The target is a bacterial excinuclease ABC C subunit domain protein.

Target sequence: MAYIVYILSNRKRGTLYVGLTRDLRRRVWEHKEGLSSFTRRYGVHRLVYYEVHEDANAALQREQQLKRWRRSWKVELIEQSNPEWEDLFSSLA

Starting binder sequence: QKKYSAEELKAMIRQLLAYGKQLILSGQATEAEMEQIFEQLASLIEQATDLLDDDDNDDEAAQAIDFIYLYDMHGGLDKEFIYLVRNQ

Structure prediction before any mutation:
């Protein structure tokens, strides 16, 4: 059973949003299809990072940890695997 | 044409978000008021993000994005959204 901690952004080194889901494709799609003028205009929905956990408590603790991190630490985490901040949504199975 | 610091923008985001939540909790919020608040939040977040350095965090923007995402997923000011705001 998979629990996924993920990070969205609106652009390279832009605004960062950390979330947790059991269905990454559906959750990111929901972010992309938001109905408010804010969501459509501001667009924090590029999937720039994700990690898979098999334990719910571990995933929750990781999400909370990432939410508390300094911006630079999250940027370093993203750039280790995704230095150009490409949207990983299209590569999801 | 006043320019705000990153810290000033973060404080403004916190204050505007708190105001929006207070309108909901008092039963005074309308859909139009919420959309106006969201427009203002978007402007503040964009300005703040342009000024953030490596040692800053995205806490205020993330809290605003959580709030707006929750509003979007409930389709506006429905009873479940208001309940979740009340019980945060």
């Amino acid at each position: 059973m998979a629990y996924i901690v993920y990070i969205l952004s609106n652009r390279k080194r832009g605004t960062l949003y950390v979330g947790l889901t059991r269905d990454l494709r559906r959750r990111v799609w929901e972010h992309k299809e938001g109905l408010s003028s804010f969501t459509r205009r501001y667009g924090v929905h590029r999937l720039v990072y994700y990690e898979v956990h098999e334990d719910a408590n571990a995933a929750l603790q990781r999400e909370q940890q990432l939410k508390r991190w300094r911006r630079s630490w999250k940027v370093e985490l993203i750039e280790q695997s995704n230095p150009e901040w490409e949207d990983l949504f299209s590569s999801l199975a | 044409q006043k320019k705000y610091s990153a810290e000033e923008l973060k404080a403004m985001i916190r204050q505007l978000l708190a105001y929006g939540k207070q309108l909901i909790l008092s039963g005074q919020a309308t859909e139009a008021e919420m959309e106006q608040i969201f427009e203002q939040l978007a402007s503040l977040i964009e300005q703040a993000t342009d000024l953030l350095d490596d040692d800053d965090n995205d806490d205020e923007a993330a809290q605003a994005i959580d709030f707006i995402y929750l509003y979007d997923m409930h389709g506006g000011l429905d009873k479940e959204f208001i309940y979740l705001v009340r019980n945060q």

All structures and binding outcomes described here are computational predictions, not measurements.

## Step 1: D59E

D59E lengthens an acidic side chain in binder helix 3 that only grazes target K67. With this substitution, predicted binding gets worse, and the starting design remains the parent. E59 finds no stable partner, while binder E35 loses its hydrogen bond to target S37, and binder I45 and I65 lose contact with target F38. These distant losses suggest a shift in how the helices sit.

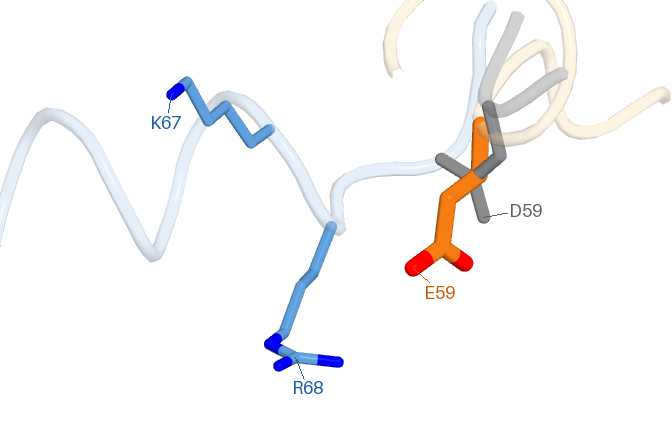
D59E is shown with target K67 and R68, the old side chain in gray, the new in orange and the target residues in blue. Here and below, any dashes link polar atoms that lie close in one sampled model; the text goes by what most predictions agree on, which may be fewer bonds.

## Step 2: E46I/D66Y

Binder E46, in helix 2, rests against target Y42, while binder D66, in helix 3, touches and hydrogen-bonds to target Y17. The E46I/D66Y pair severely compromises predicted affinity and is discarded. The variant cannot be placed reliably on the target. Losing the aspartate's hydrogen bond may contribute, but the two effects cannot be separated.

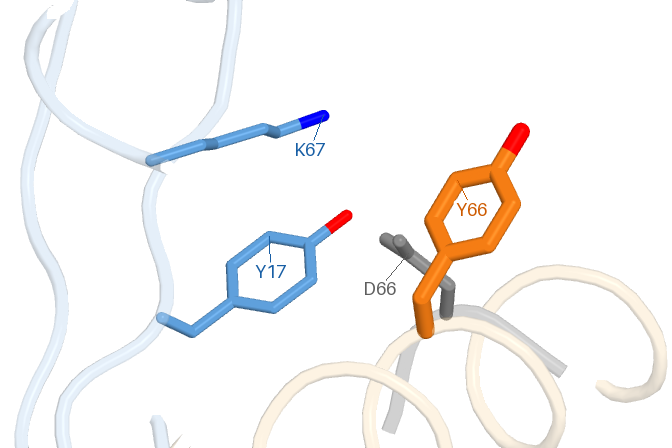
D66Y is shown with target Y17 and K67.

## Step 3: A42W

A42W puts a large indole in binder helix 2, where alanine contacts target F38. The expectation is that binding stays about the same, so the parent is retained. W42 reaches target Y42 and V44, and binder F38 meets target F38. However, binder I45 and I65 leave that ring, and binder E35 loses its bond to target S37, so gains and losses plausibly cancel.

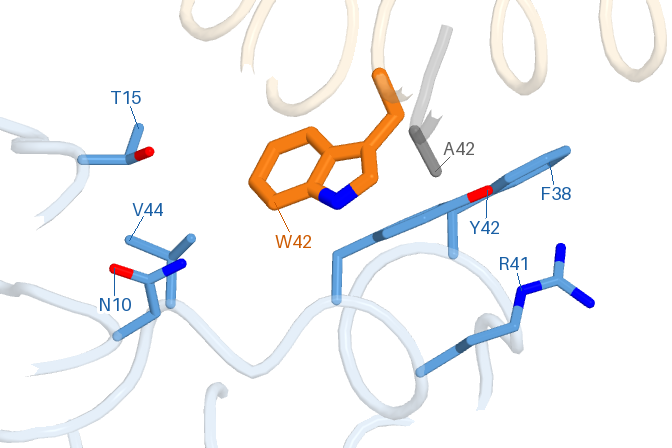
A42W is shown among target F38, R41, Y42 and V44.

## Step 4: F38Y/I68K

Binder F38, in helix 2, brushes target F38, and binder I68, in helix 3, packs against the same ring. Were the binder to take on F38Y/I68K, the predicted result would be a large loss of binding, and neither substitution is kept. No dependable binding mode emerges. A lysine charge in hydrophobic surroundings is a likely cost, although the added hydroxyl could also matter.

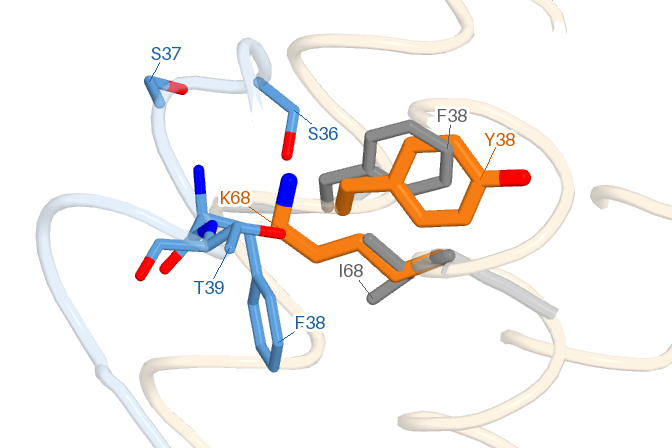
F38Y/I68K is laid onto the parent's pose beside target S36, S37, F38 and T39.

## Step 5: I68A

I68A trims the same helix 3 isoleucine, a neighbor of target F38, to a methyl group. In predicted binding the variant far outperforms the parent, and it becomes the new parent. A68 still touches target F38, now joined by binder F38 and L41, and binder T49 gains a hydrogen bond to target Y42. The smaller side chain probably lets both helices settle more closely around the target's phenylalanine.

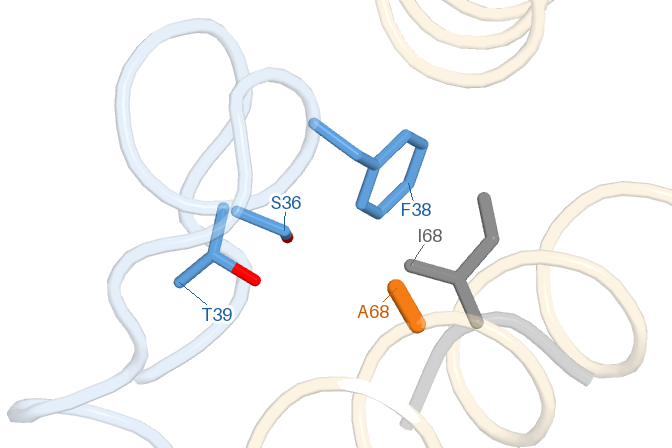
I68A is shown with target S36, F38 and T39.

## Step 6: D66W

D66W replaces the helix 3 aspartate that lies against target Y17 and hydrogen-bonds to it. Here, modelled binding gets much worse, and the parent stands. The model finds no convincing arrangement for the complex. Together with step 2, this suggests that the position suits a small hydrogen-bond acceptor better than a bulky aromatic ring.

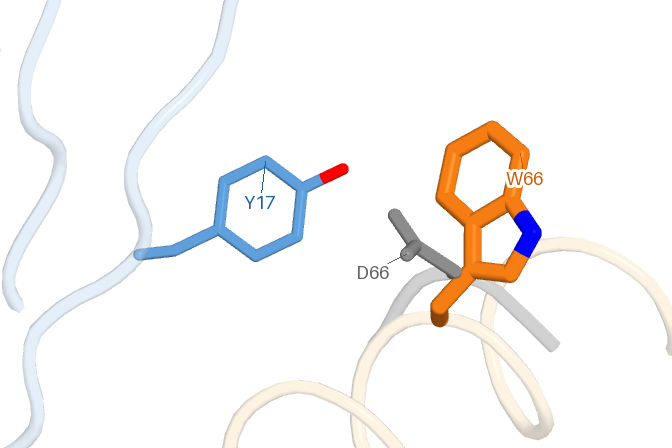
D66W is shown beside target Y17.

## Step 7: D58Y/M73L

Binder D58, in the loop before helix 3, contacts target T15 and L16 and forms a salt bridge with target R71. Binder M73, in helix 3, touches target E30. The D58Y/M73L pair sharply reduces computed affinity and is dropped. Y58 only skims target T15, and L73 has no lasting contact. Binder A42 gains contact with target Y42, but binder T49 loses its bond to that tyrosine and binder A64 leaves target F38. The missing salt bridge is a plausible cause, though not an isolated one.

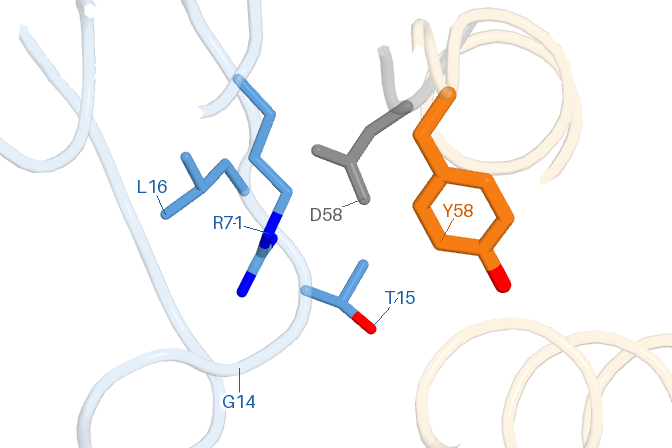
D58Y is shown with target G14, T15, L16 and R71.

## Step 8: D55E/D58Y

D55E/D58Y alters two binder loop aspartates, which pair with target R70 and R71, respectively. The prediction is that this greatly weakens binding, so the parent is unchanged. The variant's placement is too uncertain for contacts to be assigned. Because glutamate preserves the charge and tyrosine removes it, D58Y is the likelier source of the loss.

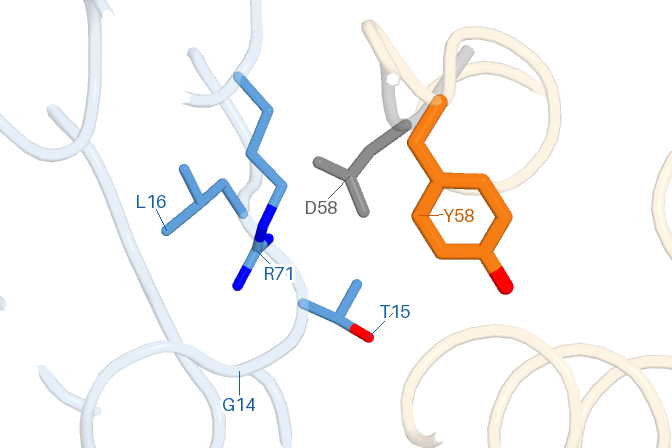
D58Y, from the D55E/D58Y pair, is shown near target G14, T15, L16 and R71.

## Step 9: I65V/M73L

In binder helix 3, I65 nestles among target Y17, F38 and V44, while M73 meets target E30. Were the binder to adopt I65V/M73L, a large drop in binding would be expected, and the pair is set aside. No reliable complex is obtained. Valine may underfill the hydrophobic site, but M73L, also present in step 7, could share responsibility.

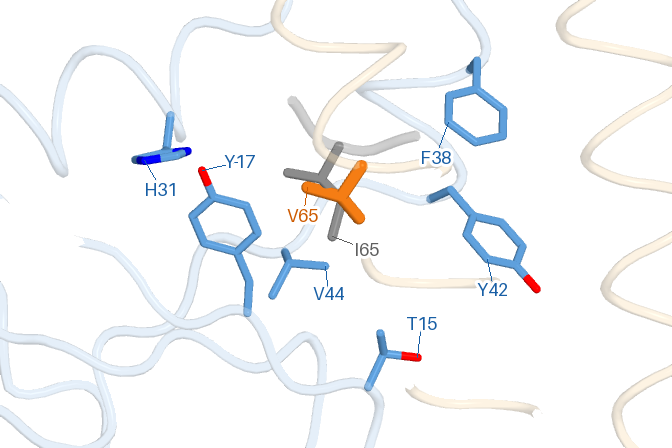
I65V is shown among target Y17, H31, F38, Y42 and V44.

## Step 10: Y69I

Y69I removes a helix 3 tyrosine that hydrogen-bonds to target R27 and E30 and lies against target R27 and H31. The variant's predicted binding falls far below the parent's, and it is not retained. I69 keeps only the contact with target H31. A new backbone bond between binder D54 and target R71 apparently cannot compensate for losing the tyrosine's reach and hydroxyl group.

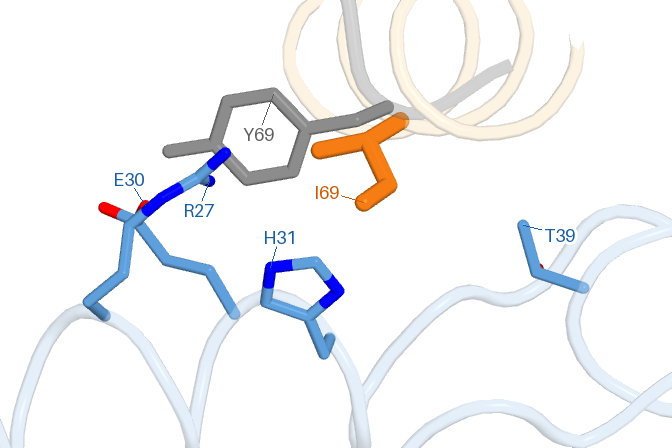
Y69I is shown with target R27, E30, H31 and T39.

## Step 11: A62E

A62E introduces an acid into binder helix 3, where alanine touches target Y17. In this case computed binding gets worse, and alanine stays. E62 preserves that contact and adds a salt bridge to target K67 and a hydrogen bond to the backbone of target V18, while binder D58 loses contact with target T15. The contacts do not readily explain the decline, though stripping water from the carboxylate may cost more than the new bonds return.

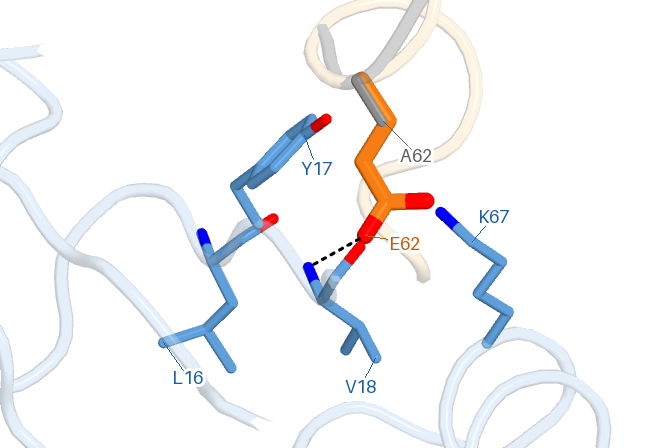
A62E is shown with target L16, Y17, V18 and K67.

## Step 12: D56Y

Binder D56, in the loop, shares a backbone-to-backbone hydrogen bond with target R71. The D56Y substitution heavily compromises predicted affinity and is rejected. That bond survives, and binder I45 and D72 gain contacts with target T15 and L35, respectively. However, binder E35 loses backbone-mediated bonds with target S37, and binder L41 leaves target F38. The local contacts offer no explanation, but removing negative charge near the target's arginines may matter.

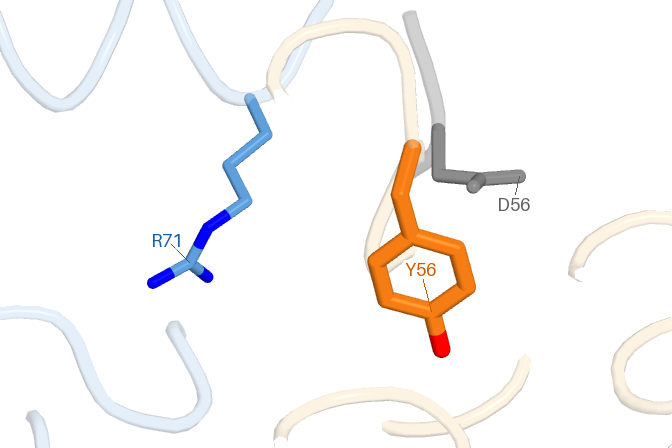
D56Y is shown beside target R71.

## Step 13: D58Y/D78S

D58Y/D78S replaces two binder loop aspartates: D58, which engages target T15, L16 and R71, and D78, which has no persistent target partner. The pair is expected to weaken binding greatly and is not carried forward. Neither new residue holds a contact with the target, and binder A64 parts from target F38. Since only D58 had steady contacts to lose, its replacement is the more probable cause.

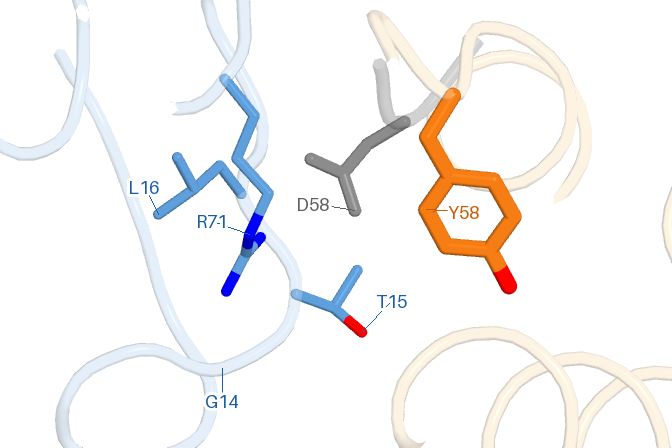
D58Y, from the D58Y/D78S pair, is shown with target G14, T15, L16 and R71.

## Step 14: I45V/D55E

Binder I45, in helix 2, sits against target F38 and Y42, and binder D55, in the loop, forms a salt bridge with target R70. Giving the binder I45V/D55E results in a predicted improvement in binding, and this variant, still carrying I68A, becomes the parent. Both positions keep their partners. Binder T49 gains packing with target T15, binder Y69 does so with target E30, and binder D54 adds a backbone bond to target R71. A smaller hydrophobe and a longer acid may ease the fit, although neither can be credited alone.

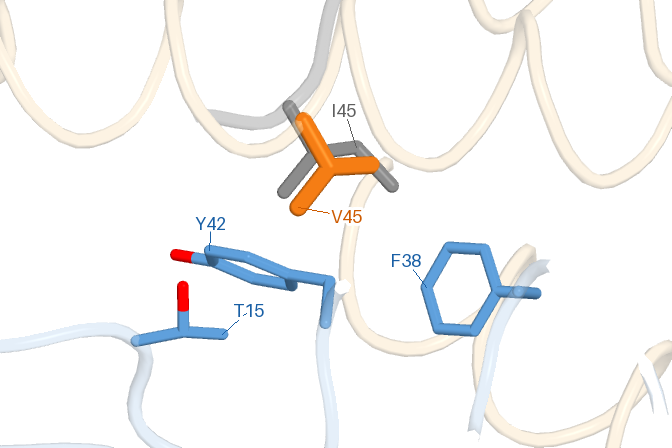
I45V is shown with target T15, F38 and Y42.

## Step 15: T49E

T49E replaces a helix 2 threonine that fits against target G14 and T15 and hydrogen-bonds to target T15 and Y42. In modelled binding the variant underperforms the parent by a wide margin, so threonine is kept. E49 bonds to target N10 and Y42 and pairs with target R11, but binder D50 loses its own salt bridge to that arginine. Binder D54 also loses backbone bonds to target R71 and S72. The glutamate seems to compete with its neighbor while giving up threonine's close fit.

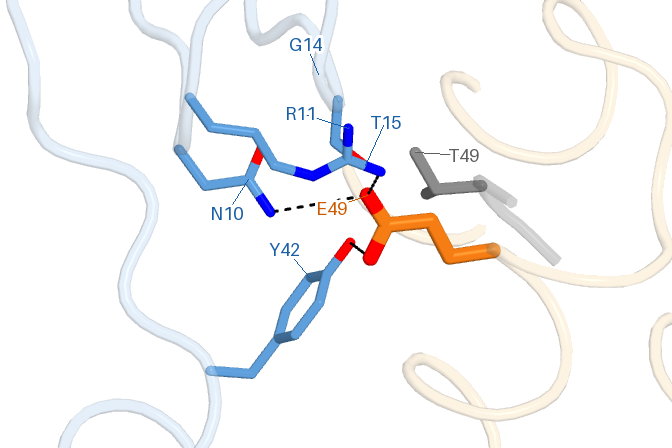
T49E is shown among target N10, R11, G14, T15 and Y42.

## Step 16: D58Y/M73L

D58Y/M73L is now applied to the current parent, in which binder D58 still engages target T15, L16 and R71, and binder M73 touches target E30. Predicted binding again gets much worse, and the pair is discarded. L73 maintains its contact this time, whereas Y58 has no stable partner, and binder D54 and D56 lose backbone hydrogen bonds to target S72 and R71, respectively. This pattern suggests that D58 helps hold the loop against the target.

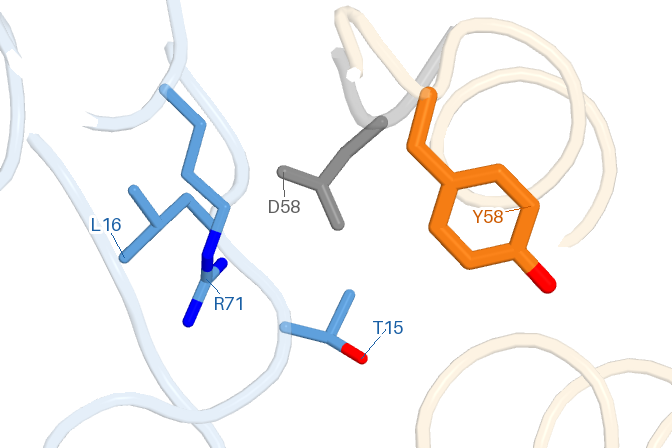
D58Y is shown beside target T15, L16 and R71.

## The resulting design

The best design overall is I45V/D55E/I68A, from step 14. It has a confidently modelled interface and is predicted to bind far better than the starting design.

Final binder sequence: QKKYSAEELKAMIRQLLAYGKQLILSGQATEAEMEQIFEQLASLVEQATDLLDDEDNDDEAAQAIDFAYLYDMHGGLDKEFIYLVRNQ

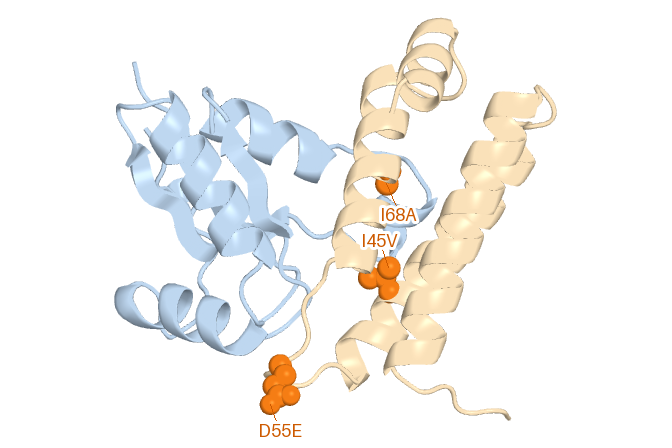
The final complex is shown with the target in pale blue, the binder in pale orange and the I45V, D55E and I68A side chains as orange spheres.

The predictions favor a binder that surrounds target F38 with closely fitted hydrophobic side chains, here binder F38, L41, A42, V45, A64, I65 and A68. Alanine at binder position 68 gives the clearest gain, whereas tryptophan at 42 brings no net benefit. Valine at 45 is favored together with glutamate at 55, and isoleucine remains the safer choice at 65.

Around this core, the predictions favor an acidic binder loop, with E55 facing target R70, D58 facing target R71, and D54 and D56 supplying backbone bonds. They also favor a compact, polar T49 against target T15, D50 paired with target R11, a small acceptor at binder position 66 for target Y17, and a tyrosine at 69 to reach target R27 and E30. The substitutions to avoid are aromatic rings at binder positions 56 and 66, and probably 58, isoleucine at 69, and glutamate at 49 or 62, where even a new salt bridge comes with weaker predicted binding.